User: What are the sequences?

Expert: The target, a bacterial OmpA-like domain-containing protein: MGGSSAPMGTMAAAHPTGPTGIRMASKPPTANLNVVFRSGSADLTPQAITVLNHLGEALTSNQLSSYHFKIVGHTDTTGNAATNLTLSEQRAEAVKNYLATKFNVPAAKLQATGAGESDLLVPTPPNTPELRNRRVEIVNLGQ

The starting nanobody: QVQLVESGGGLVQPGRSLRLSCAASGYTFSNSIMAWYRQAPGKQRELVASILSDGDAIYADSVKGRFTISRDNGKNTVYLQMNSLKPEDTAVYYCNVLLELYWGQGTQVTVSS

Structure prediction before any mutation:
């Protein structure tokens, strides 16, 4: 919740009371998700699909229809950084493709990128398995 | 315009329960995916739970088994039942459509002896 310049007539919490839409939240809302992939794979598991259906319904809602979004794949620190960058990019593209084909989210509204292990949710030493870092993040870029 | 008002927060001892409510207006609630987020002092806002229009829900690992999100489409209201509260659950809790940029005031939950 927070403020932004989004259209006023379809959604948004009206608080903090200033003009809604003119004050974006200090950070755009993101969905840090535990999207499960098989090791070394960008194939979606049944558990990942459950989470992605929440994302797909949100992304096609009238409330969010005017926004653009960035899909960012992340890994933990296990393995090497170059492999993790490539894998995170492949997983982000798999998520984008699922949303575009299953939910008909226009591809032009979605940008898929990978961050590999470079933007950890939970700080860890190198070569540390951490499920909370193996995530897909959705960033609302606004209109 | 969608308006979302959170309520039900308070000060409670560890191990107790609270039920948060979020009333929505300005659109047909039954077609929306709703979420609860929380933000502790000095921390980033995090997703706690979300619920599909059909009632299917997902949860953050830190609350799974203790918190339950639910919805009453007839009342345009989403709820968060919080059981077995812990000090680390202390935060301002916010309700929103998942991924929306606009935020309400939230409701403070404080779990302390």
């Amino acid at each position: 919740m927070g403020g932004s310049s989004a259209p006023m007539g379809t959604m948004a919490a009206a608080h903090p009371t200033g003009p809604t839409g003119i004050r974006m939240a200090s950070k755009p809302p993101t969905a840090n998700l535990n999207v499960v992939f098989r090791s070394g794979s960008a194939d979606l598991t049944p558990q990942a699909i459950t989470v992605l259906n929440h994302l797909g319904e949100a992304l096609t809602s009238n409330q969010l229809s005017s926004y653009h979004f960035k899909i960012v794949g992340h890994t933990d620190t296990t393995g090497n950084a170059a492999t993790n960058l490539t894998l995170s990019e492949q997983r982000a593209e798999a998520v984008k493709n699922y949303l575009a084909t299953k939910f008909n989210v226009p591809a032009a509204k979605l940008q898929a990128t990978g961050a590999g292990e470079s933007d950890l949710l939970v700080p860890t030493p190198p070569n540390t398995p951490e499920l909370r870092n193996r995530r897909v993040e959705i960033v609302n870029l606004g209109q | 315009q969608v308006q979302l008002v959170e309520s039900g927060g308070g000060l409670v001892q560890p191990g107790r329960s609270l039920r948060l409510s979020c009333a929505a207006s300005g659109y047909t609630f039954s077609n929306s995916i709703m979420a609860w987020y929380r933000q502790a002092p000095g921390k980033q806002r995090e997703l706690v739970a979300s619920i599909l229009s059909d009632g299917d829900a997902i949860y953050a690992d830190s609350v799974k088994g203790r918190f339950t999100i639910s919805r009453d489409n007839g009342k345009n209201t989403v709820y968060l039942q919080m059981n077995s509260l812990k000090p680390e659950d202390t935060a301002v809790y916010y309700c929103n459509v998942l991924l929306e940029l606009y935020w309400g005031q939230g409701t403070q939950v404080t779990v302390s002896s």

Numbering is sequential along each chain, with no antibody scheme. The structures and effects described here are computed predictions, and real binding may differ.

User: Where does the nanobody sit?

Expert: Its CDR1 and CDR2 loops meet a helical surface of the target, including Val51, His54, Glu57, Ala58 and Gln63. CDR3 reaches target strand residues Phe69, Ile138 and Asn140, and loop residues such as Pro29 and Tyr67.

User: What happens with valine in place of Ile58 in CDR2 and glycine in place of Val97 in CDR3?

Expert: This mutant is far less likely to bind, by the model, and has no reliable placement. Ile58 rests against target Val51 and His54, and Val97 against target Gln63. Both changes remove nonpolar bulk, but their effects cannot be separated. The starting design remains the reference, the best so far.

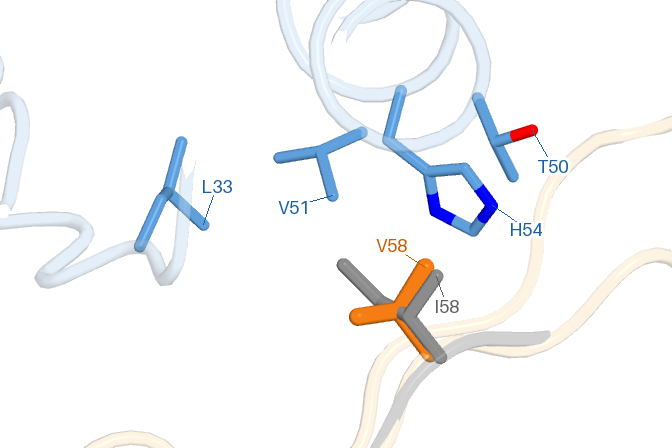
Valine in place of Ile58, overlaid on the earlier pose near target Val51 and His54, with the old side chain gray, the new orange and the target blue. The close-ups each come from a single predicted structure, whose polar contacts are dashed; the text follows the consensus of the predictions, so the two can differ.

User: And lysine in place of Ser32 in CDR1, with asparagine in place of Leu52 in CDR2?

Expert: The pair is expected to help and becomes the reference. Lys32 lies against target Gln63, where serine made a hydrogen bond. Asn52 keeps leucine's contact with target His54 and now hydrogen-bonds to target Glu57, whose carboxylate plausibly suits an amide better. The pose shifts, bringing binder Leu99 against target Ala31. Neither change can take sole credit.

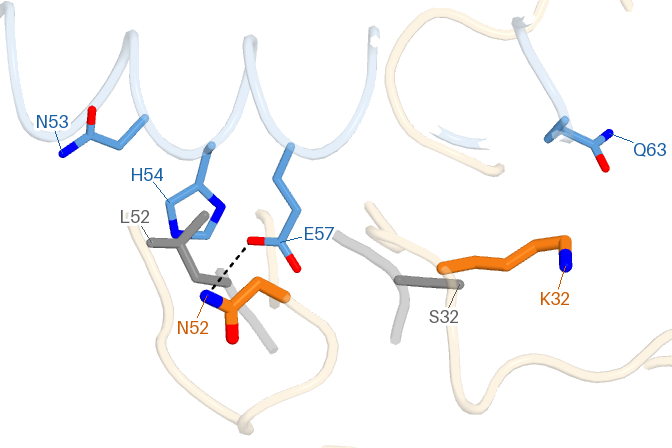
Lysine in place of Ser32 and asparagine in place of Leu52, with target His54, Glu57 and Gln63.

User: What about tyrosine in place of Asn52?

Expert: By the model, binding becomes much less likely. Tyrosine still touches target His54 but loses the bond to target Glu57. The ring may be too bulky: the nanobody moves, and although binder Ser53 and Asp54 gain hydrogen bonds to target His54, binder Ser50 loses its own.

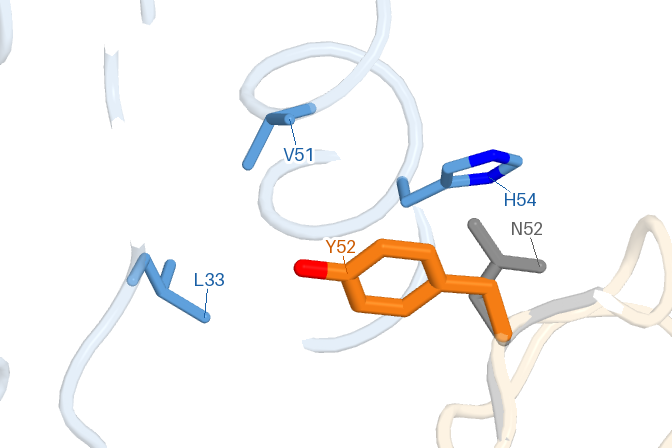
Tyrosine in place of Asn52 near target Val51 and His54, with the old binder overlaid on the new pose.

User: Tryptophan in place of Glu100, in CDR3?

Expert: That is expected to hurt. Glutamate touches target Tyr67 and hydrogen-bonds to it. Tryptophan instead leans on target Gln63 in a shifted pose, which apparently does not make up for the lost bond.

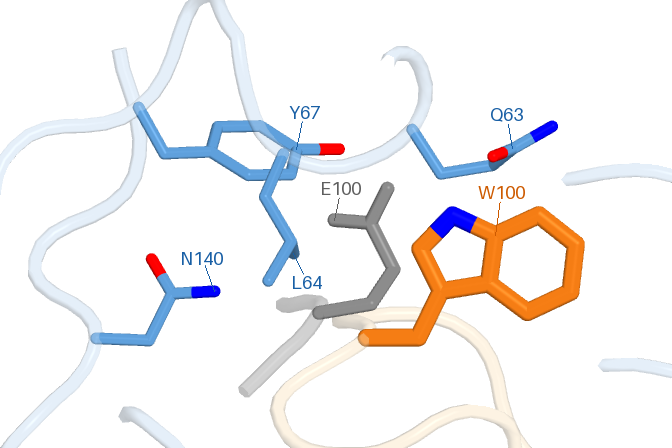
Tryptophan in place of Glu100, with target Gln63, Leu64 and Tyr67.

User: How does asparagine in place of Ile58 fare?

Expert: The model makes it far less likely to bind, and no dependable pose emerges. A smaller, polar side chain probably cannot replace isoleucine's nonpolar contact with target Val51 and His54.

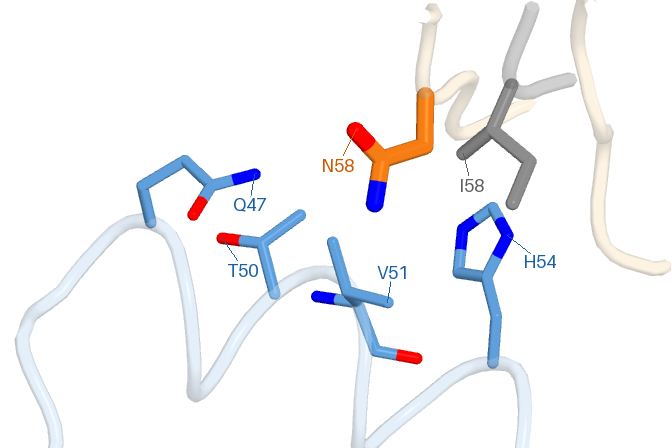
Asparagine in place of Ile58, with target Thr50, Val51 and His54.

User: And leucine in place of Glu100?

Expert: This mutant is less likely to bind, by the model. The pose shifts, and leucine only grazes target Gln63, Leu64 and Tyr67. Like tryptophan, it lacks an oxygen to accept a hydrogen bond from the tyrosine, which may explain both results.

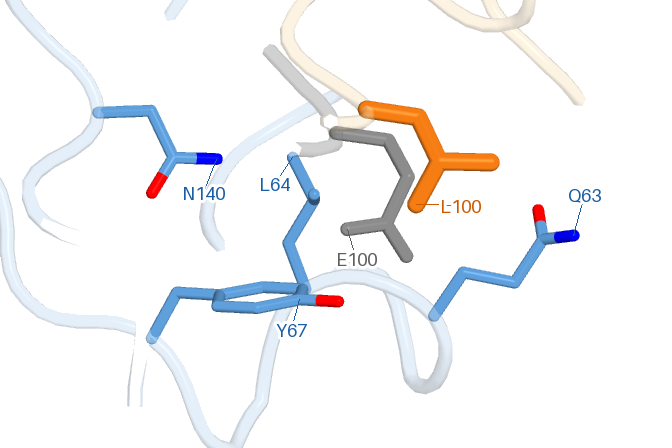
Leucine in place of Glu100, with target Gln63, Leu64 and Tyr67.

User: What does glutamine in place of Asn96, in CDR3, do?

Expert: Predicted binding is about the same. The pose moves, but neither amide has a lasting contact with the target. The reference keeps asparagine.

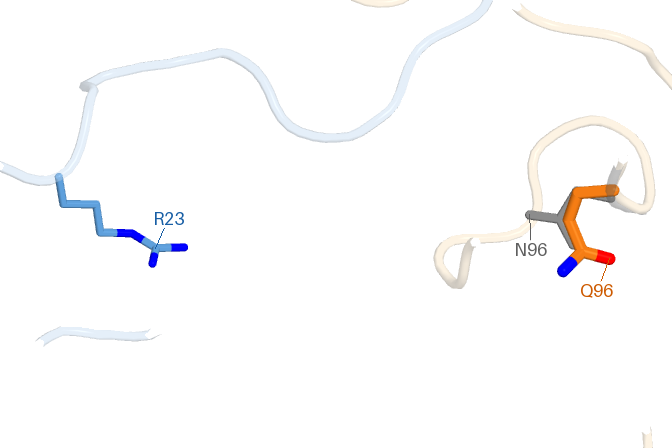
Glutamine in place of Asn96, with target Arg23.

User: Tryptophan in place of Asn96, together with methionine in place of Glu100?

Expert: They are expected to hurt badly, leaving the placement uncertain. Methionine removes the carboxylate that bonds to target Tyr67, while tryptophan might crowd the base of CDR3. Either or both could be responsible.

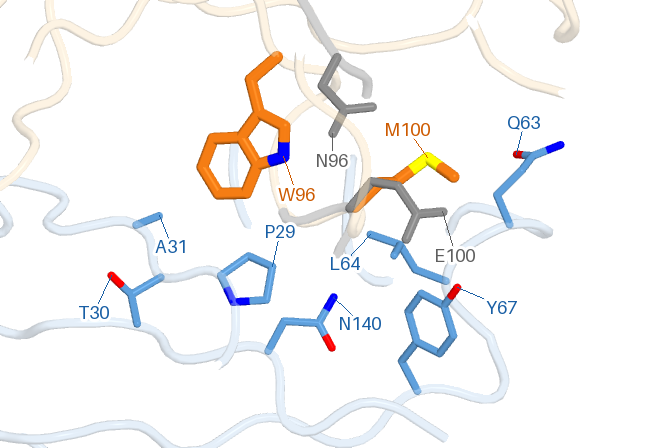
Tryptophan in place of Asn96 and methionine in place of Glu100, with target Pro29, Ala31 and Tyr67.

User: What about leucine in place of both Asn52 and Ile58?

Expert: Binding is much less likely, by the model. Leu52 touches target His54 and Glu57 but cannot form asparagine's hydrogen bond. Leu58 keeps isoleucine's partners, target Val51 and His54, in a shifted pose. The lost bond and the different branching may both matter, though the contacts hardly explain so large a drop.

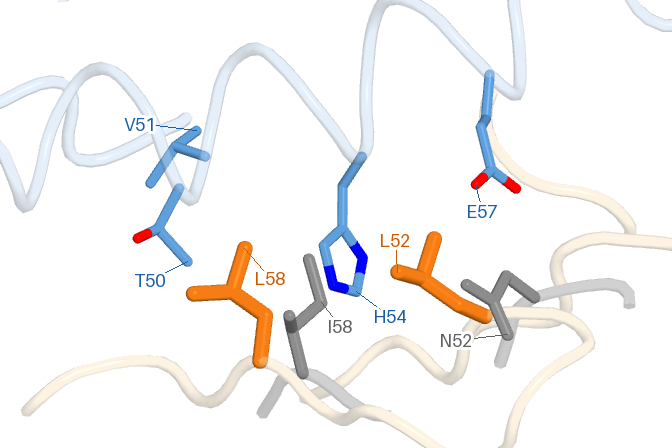
Leucine in place of Asn52 and Ile58, with target Val51, His54 and Glu57.

User: Proline in place of Leu98, in CDR3?

Expert: It is expected to hurt greatly, and the nanobody finds no convincing position. Leucine sits against target Ala58. Proline shortens that reach, restricts the backbone and removes its amide hydrogen, so it may distort the loop.

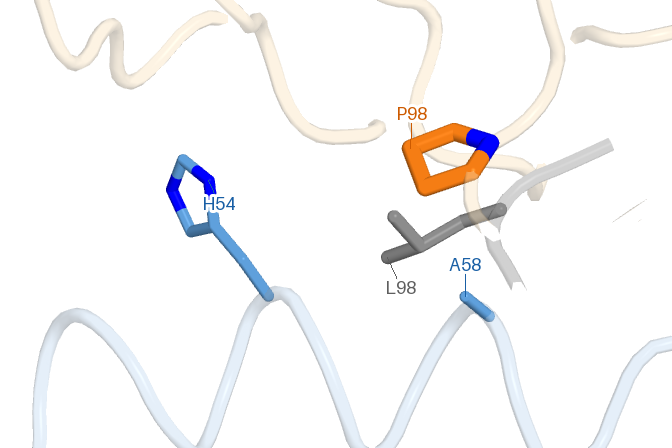
Proline in place of Leu98, with target His54 and Ala58.

User: And tryptophan in place of Leu101, also in CDR3?

Expert: This mutant is far more likely to bind, by the model, and becomes the reference. Leucine touches target Pro29, Tyr67 and Asn140. Tryptophan keeps these and adds target Pro7, Met24, Lys27, Pro28 and Gly142. It also hydrogen-bonds to target Asn140 and, backbone to backbone, to target Ala25. A broad ring seems to suit this proline-rich surface, outweighing contacts lost as the pose shifts, such as binder Leu98 with target Ala58.

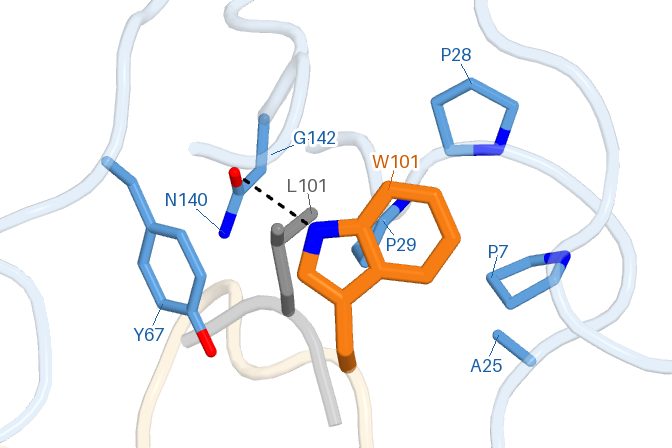
Tryptophan in place of Leu101, with target Ala25, Pro28, Pro29, Tyr67 and Asn140.

User: Asparagine in place of Ile51, in CDR2?

Expert: The model sees little difference. Either residue only brushes target His54. Binder Ser53 loses a hydrogen bond to target Glu57 at no evident cost, and the reference stands.

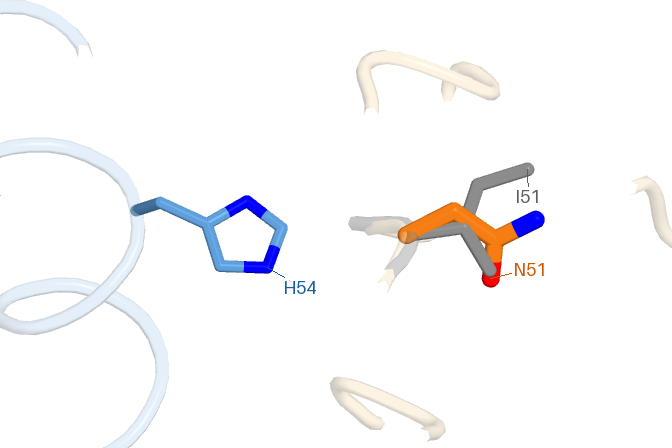
Asparagine in place of Ile51, with target His54.

User: And glutamate in place of Ile51?

Expert: That is expected neither to help nor to hurt. Contact with target His54 stays faint, which may be why even a charge is tolerated. The same Ser53 bond disappears, as does binder Trp101's contact with target Pro7. Isoleucine stays.

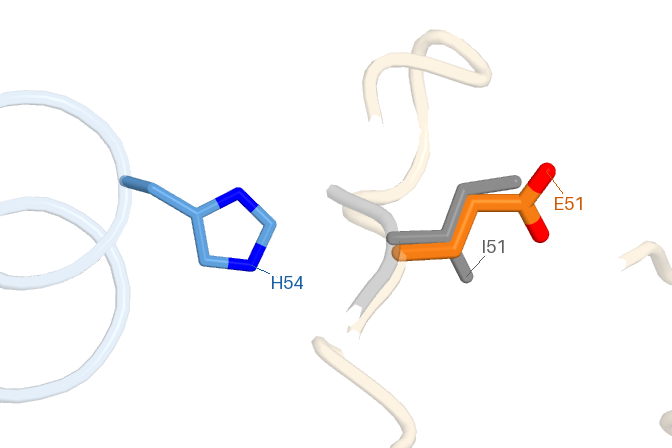
Glutamate in place of Ile51, with target His54.

User: What about glycine in place of Lys32?

Expert: By the model, it is less likely to bind. Lysine lies along target Gln63, which glycine scarcely reaches, and binder Ile58 loses touch with target Val51. The side chain's reach probably matters, though glycine could also loosen CDR1.

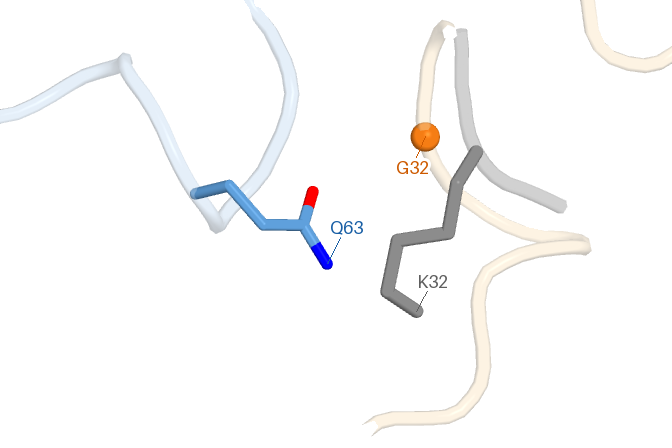
Glycine in place of Lys32, with target Gln63.

User: Valine in place of Ile33 in CDR1, with aspartate in place of Leu98?

Expert: Together they are expected to hurt a great deal. Valine keeps target Glu57 and Ala58 but loses target His54. Where Leu98 only skims the helical surface, aspartate presses against target Ala58 and Leu64 and hydrogen-bonds to target Ser61. The pose shifts, parting binder Lys32 and Val97 from target Gln63. Placing a charge against nonpolar residues may be costly, but this mutant cannot establish that.

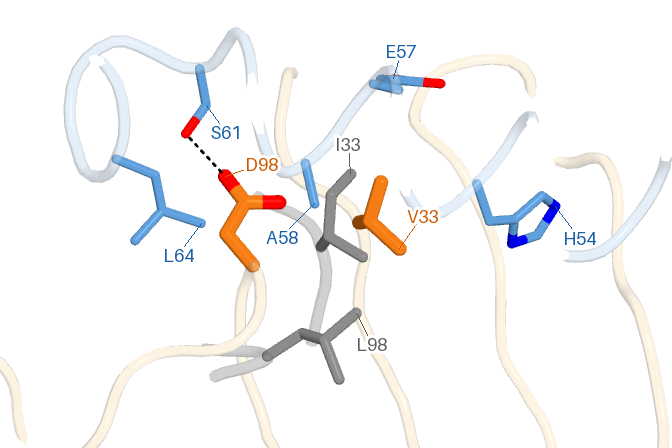
Valine in place of Ile33 and aspartate in place of Leu98, with target Glu57, Ala58, Ser61 and Leu64.

User: And valine in place of Ile33 alone?

Expert: This one is more likely to bind, by the model, and becomes the reference, which points to aspartate as the problem in the pair. Valine keeps isoleucine's contacts with target His54, Glu57 and Ala58. Being smaller, it may let its neighbors settle: binder Ser53 gains a backbone hydrogen bond to target Glu57, binder Leu98 regains target Ala58, and binder Asp61 reaches target Leu131. Binder Glu100 loses packing against target Tyr67 but still hydrogen-bonds to it.

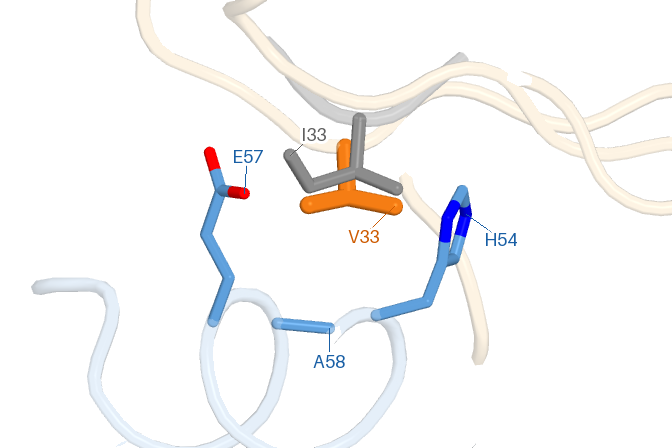
Valine in place of Ile33, with target His54, Glu57 and Ala58.

User: Which design is best overall?

Expert: That mutant, carrying Lys32, Val33, Asn52 and Trp101. By the model, it is far more likely to bind than the starting design, and its interface is confidently predicted.

Its sequence: QVQLVESGGGLVQPGRSLRLSCAASGYTFSNKVMAWYRQAPGKQRELVASINSDGDAIYADSVKGRFTISRDNGKNTVYLQMNSLKPEDTAVYYCNVLLEWYWGQGTQVTVSS

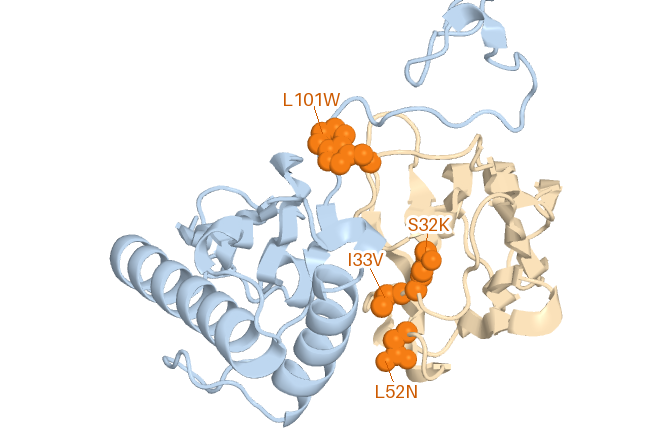
The final complex, with the target pale blue, the binder pale orange and side chains that differ from the start as orange spheres.

User: What does this target want from a binder?

Expert: In CDR3, the predictions favor tryptophan at 101 against target Pro28, Pro29 and Asn140, glutamate at 100 bonding to target Tyr67, and leucine at 98 beside target Ala58. Binder Leu99, never changed, covers target Phe69 and Ile138.

Along the helical surface, they favor compact valine at 33, a small polar asparagine at 52 for target Glu57, isoleucine at 58 against target His54, and lysine at 32 reaching target Gln63. Binder position 51 tolerates polar side chains, and 96 tolerates glutamine.

They disfavor glycine at 32, tyrosine at 52, asparagine at 58, proline and probably aspartate at 98, and hydrophobic replacements at 100.